User: What surface does this 77-residue minibinder cover on its target, a DNA-directed DNA polymerase from Pseudomonadota?

Target: MERIAVIDFETTGMSPGQNCRATEIAVAIVEDGRIVARYQSLMNSGAYVPPFIESLTGISNAMLRTAPPAAQVMAEVAEFVGSTPLVAHNASFDQKFWDAELALIKRQRVQNFACSMLLARRLLPQAPNHKLGTLNSWAQLPNTGKAHRAMADTEMAANLMLFMAELLRQRHGIPTISHQLLCSLQKVPAAKIAEALSRARGSR

Starting binder: DDDDEEDAEEIVNFLDRHVPGVRPIKTENYYFVQAPHPGEKVVFLSFRKGGKKDKQYKYEIVPKEDAEEYIEETEKQ

Advisor: Its first helix and nearby strands cover a nonpolar patch around target M14, F52, L56 and F93, bordered by the target's charged D8, D94, K96 and K131. All structures and binding changes here are computed, not measured.

User: What do I11→V and F14→W do to binding in the first round?

Advisor: Predicted binding is about unchanged, so the start remains the reference, the best design so far. Valine still meets target M14, and tryptophan extends to target G13 and L56 without a net gain for the pair.

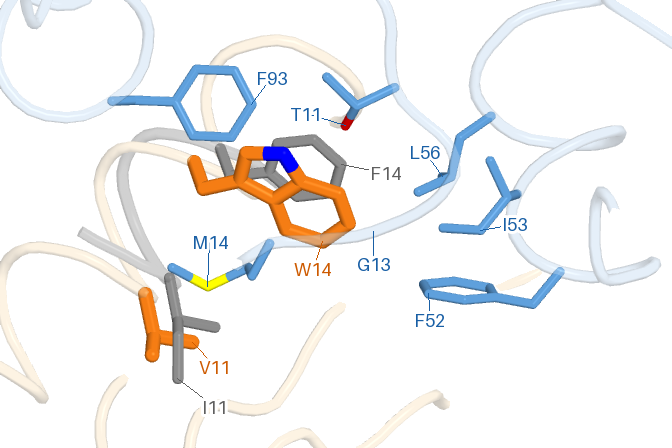
I11→V and F14→W near target M14, I53 and F93, with old side chains gray, new ones orange and target residues blue. Only one of the repeated predictions is pictured each time, with dashes for its possible hydrogen bonds; some don't hold up in repeat predictions, and the text doesn't count them.

User: Do H37→L and D54→K hold the target more firmly?

Advisor: Yes, far more firmly in the prediction, and this becomes the reference. Binder H37 only grazes target F52 and S55, whereas leucine rests against target S55 and L56, plausibly suiting that largely nonpolar surface. Binder I61 also gains target P51 and F52, though some helix contacts lapse. Binder position 54 has no steady partner, but neither edit is tested alone.

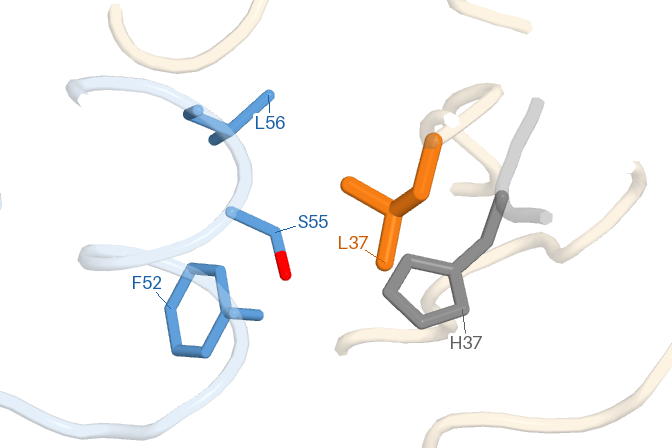
H37→L beside target F52, S55 and L56.

User: How would you describe the impact of Y59→I?

Advisor: Negative, as modelled. Tyrosine spans target P50, P51 and F52, while isoleucine reaches only F52, suggesting that the ring's breadth matters.

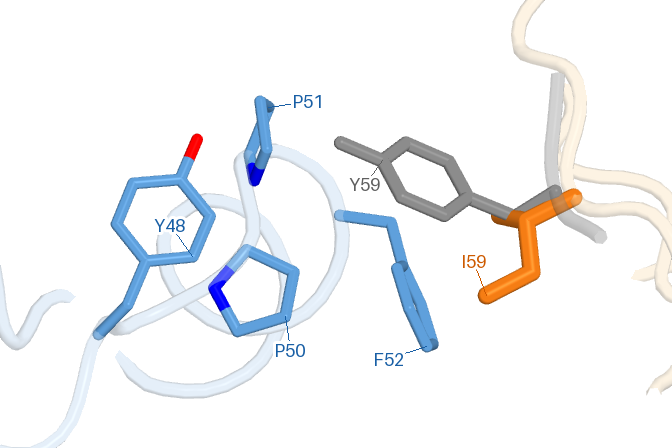
Y59→I beside target P50, P51 and F52.

User: What consequence does H18→L have?

Advisor: Predicted binding strengthens, and the edit joins the reference. Leucine keeps histidine's contact with target L56 and gains a backbone hydrogen bond to target R149, while binder L37 picks up target F52. A nonpolar side chain probably fits better here.

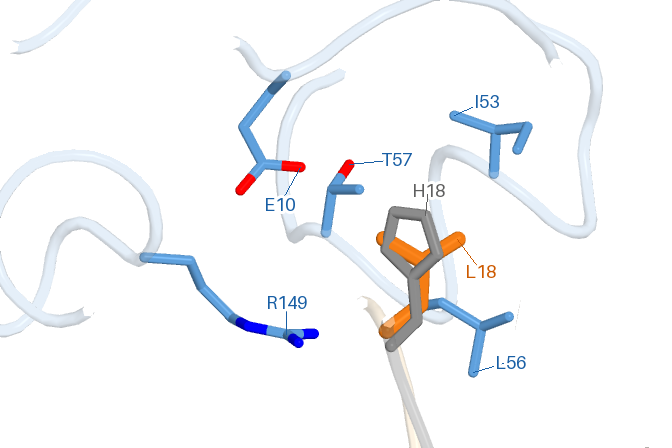
H18→L near target L56 and R149.

User: Is the grip firmer with I11→L, L18→H and V19→T?

Advisor: No, it is predicted to be less firm. Binder position 11 still touches target M14, and positions 18 and 19 target L56, but the backbone bond moves to target H148 and binder L37 loses target F52. More polar side chains against a leucine may be the cost, though the edits are not separated.

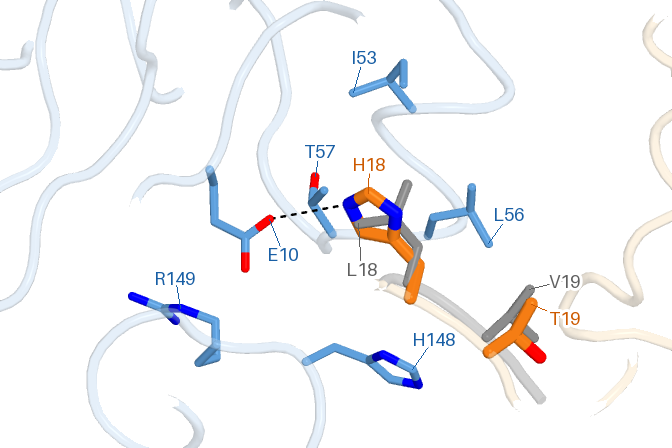
L18→H and V19→T near target L56, H148 and R149.

User: What is the impact of V43→E with I61→K?

Advisor: Strongly negative, by prediction. Binder V43 and I61 both lean on target F52, and I61 also on target P51. The variant cannot be placed reliably, so its contacts are unknown, but burying charges against those rings would probably be costly.

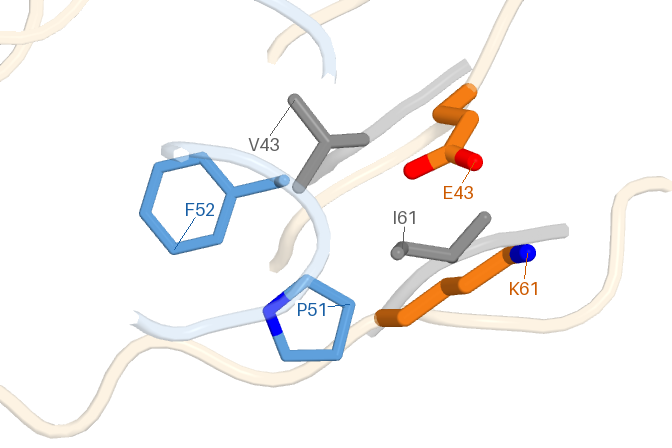
V43→E and I61→K laid onto the reference pose beside target P51 and F52.

User: What does P20→D do to binding?

Advisor: Essentially nothing in the prediction, so the reference keeps proline. That loop residue has no stable contact, whereas aspartate forms a salt bridge with target K131. Competition from water may cancel the benefit.

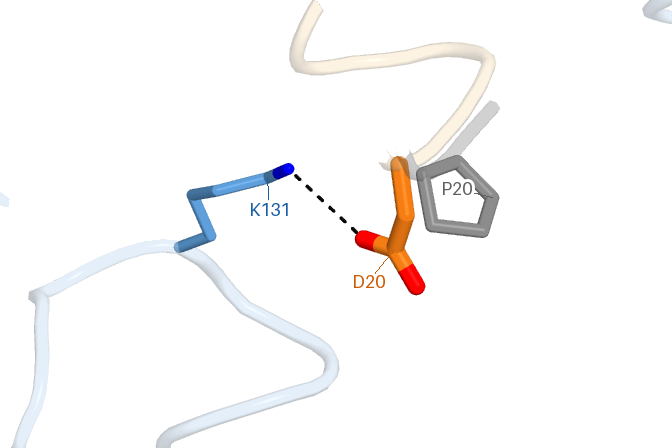
P20→D beside target K131.

User: Does R17→V leave the target bound more firmly?

Advisor: No, far less firmly, as computed. From the binder's helix, arginine forms salt bridges with target D8 and D94, hydrogen-bonds to the backbone of target F9 and lies against target F93. Valine, short and uncharged, merely brushes target N90, so the lost reach and charge likely explain the drop.

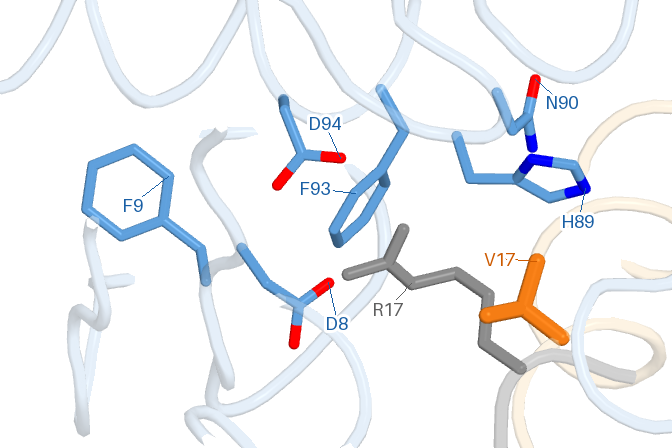
R17→V among target D8, F9, N90, F93 and D94.

User: How would you rate I11→L, L18→Y and G51→S together?

Advisor: Their predicted effect is strongly negative. Binder L11 retains target M14, and position 51 stays without a partner. Tyrosine keeps target L56 and adds target E10, T57 and H148, yet binder L37 loses target F52. The larger ring may disturb nearby packing, but the edit at position 11 could also be responsible.

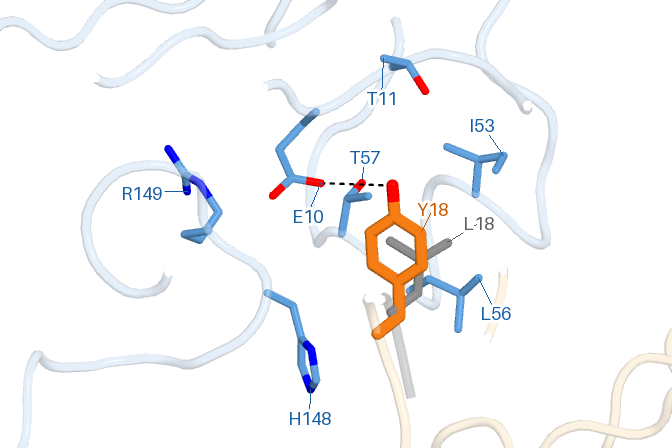
L18→Y near target E10, L56, T57 and H148.

User: What follows from I11→K?

Advisor: Predicted binding becomes far weaker. Isoleucine sits against target M14, while the lysine variant has no trustworthy pose. A charge probably suits that greasy methionine poorly.

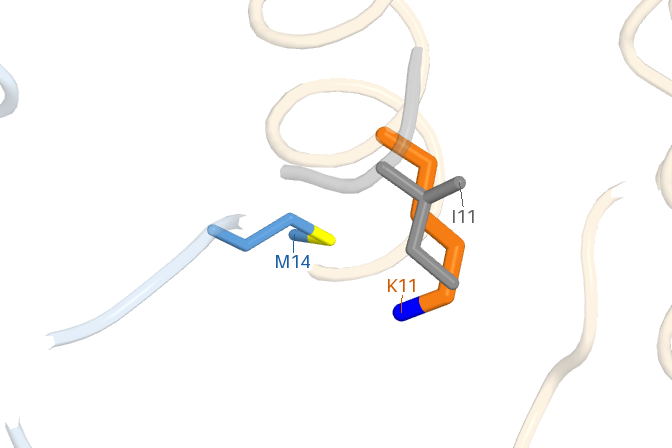
I11→K beside target M14.

User: Do R17→F and L37→N tighten the hold?

Advisor: No, the modelled hold is far looser. Phenylalanine touches target F9, T11, F93 and D94 but cannot replace arginine's salt bridges. Asparagine gives up leucine's packing with target F52 and L56, only skimming target S55 and L56. The binder also shifts, losing salt bridges to target K96 and K131. Both edits may contribute.

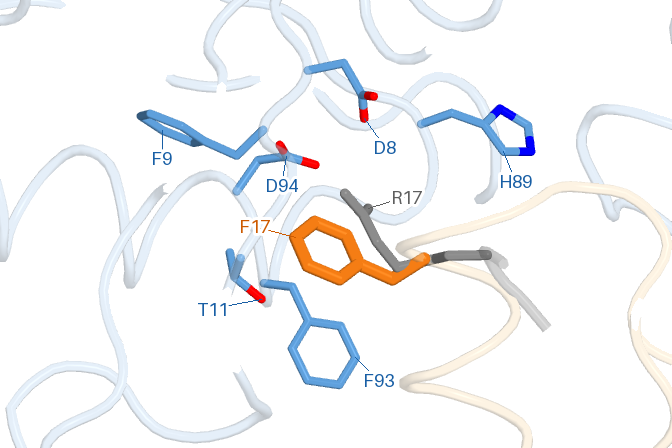
R17→F among target D8, F9, F93 and D94.

User: What impact do R17→K and Y57→F have?

Advisor: A negative one, according to the prediction. Lysine preserves the bonds to target D8 and F9 but misses target D94 and F93, while either ring at binder position 57 meets target M14. This suggests that charge alone cannot replace arginine's broad, forked tip, although the second edit may play a part.

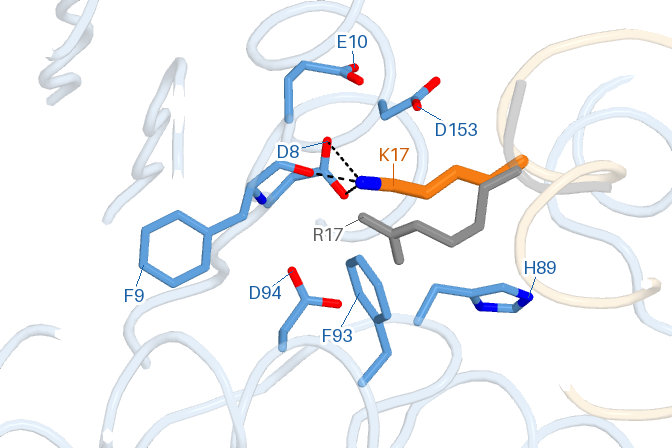
R17→K among target D8, F9, F93 and D94.

User: What happens with I11→L, N13→F and L18→H?

Advisor: Computed binding becomes far weaker. Binder positions 11 and 18 keep target M14 and L56 respectively, and position 13 stays marginal near target N90. However, the backbone bond to target R149 disappears, binder E10 loses target M14 and K96, and binder L37 loses target F52. These losses cannot be assigned to one edit.

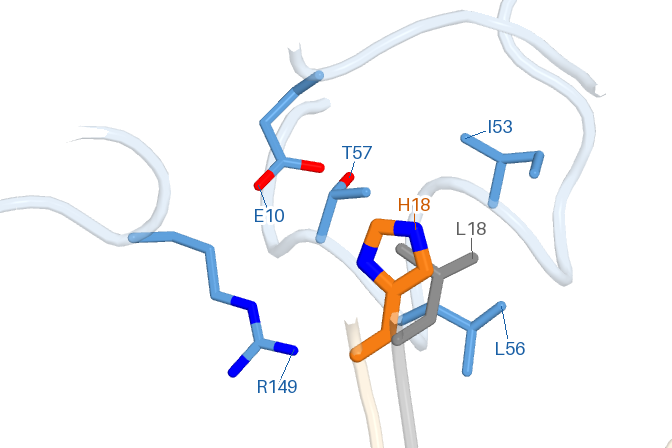
L18→H near target L56 and R149.

User: Is the target held more firmly with D7→F, D16→T and G51→S?

Advisor: Yes, more firmly as predicted, and all three enter the reference. Phenylalanine reaches target M14, where aspartate has no lasting contact. Threonine still touches target K131 without the salt bridge, and serine has no partner. Binder L15 also regains target F52, and binder K54 bonds to the backbone of target G17. Extra cover for the methionine is a plausible cause, but is not isolated.

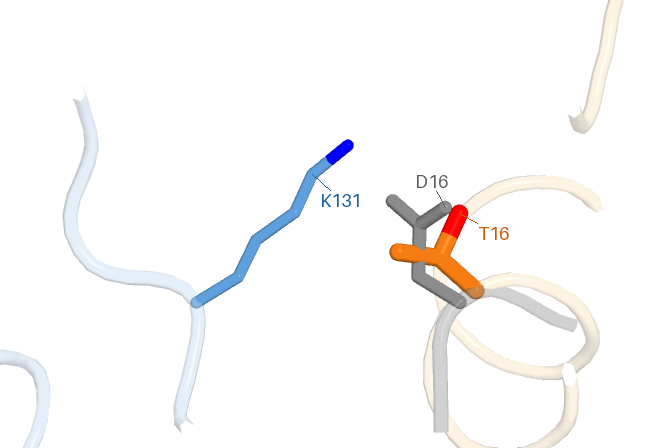
D16→T beside target K131.

User: How would you describe the effect of E10→D and L37→K?

Advisor: Strongly negative, as modelled. The shorter aspartate loses the salt bridge to target K96 and scarcely reaches target M14. Lysine leaves target F52 and L56 for target S55. Either loss could matter.

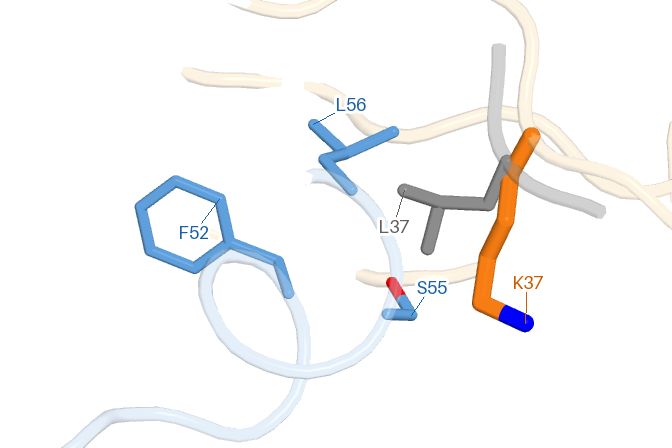
L37→K beside target F52, S55 and L56.

User: What consequence does L37→W have?

Advisor: Predicted binding becomes far weaker. Tryptophan keeps target F52 and L56 and adds target S55, but binder L15 loses target F52, and binder Y59 and I61 lose target P51. Its bulk probably pushes these other residues out of place.

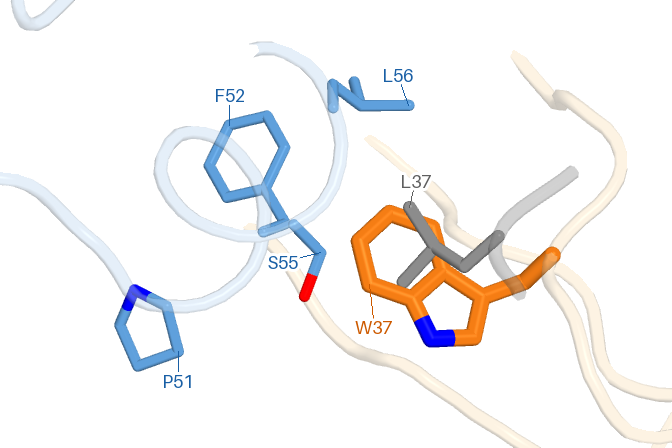
L37→W beside target P51, F52, S55 and L56.

User: Which design ranks best overall?

Advisor: The reference carrying D7→F, D16→T, H18→L, H37→L, G51→S and D54→K, which is predicted to bind far better than the start.

Its sequence: DDDDEEFAEEIVNFLTRLVPGVRPIKTENYYFVQAPLPGEKVVFLSFRKGSKKKKQYKYEIVPKEDAEEYIEETEKQ

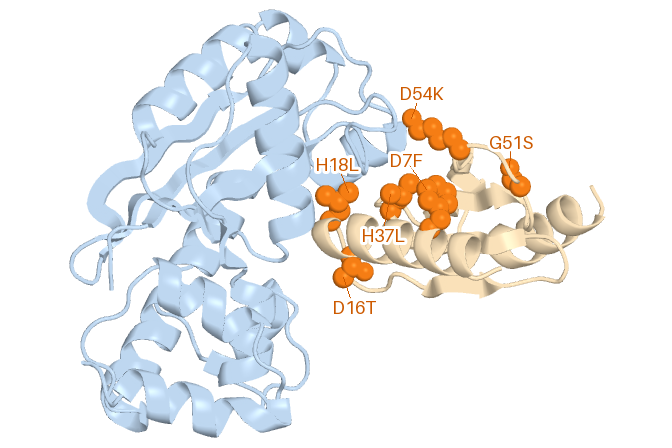
The final complex, with the target pale blue, the binder pale orange and side chains that differ from the start as orange spheres.

User: What does this target want from a binder?

Advisor: The predictions favor well-fitted nonpolar cover. Binder L15, L37, V43, L45, Y59 and I61 surround target F52; binder L18, V19 and L37 meet target L56; and binder F7, I11, F14 and Y57 enclose target M14. Leucine fares best among the residues tried at binder positions 18 and 37, and tyrosine beats isoleucine at 59. The predictions also favor arginine at binder position 17, bridging target D8 and D94, and, less certainly, binder E10 reaching target K96.

They argue against charges at binder positions 11, 37, 43 and 61, extra bulk at 37 and perhaps 18, and replacing binder R17, though several of these lessons rest on combined edits. Added contacts alone do not assure better predicted binding.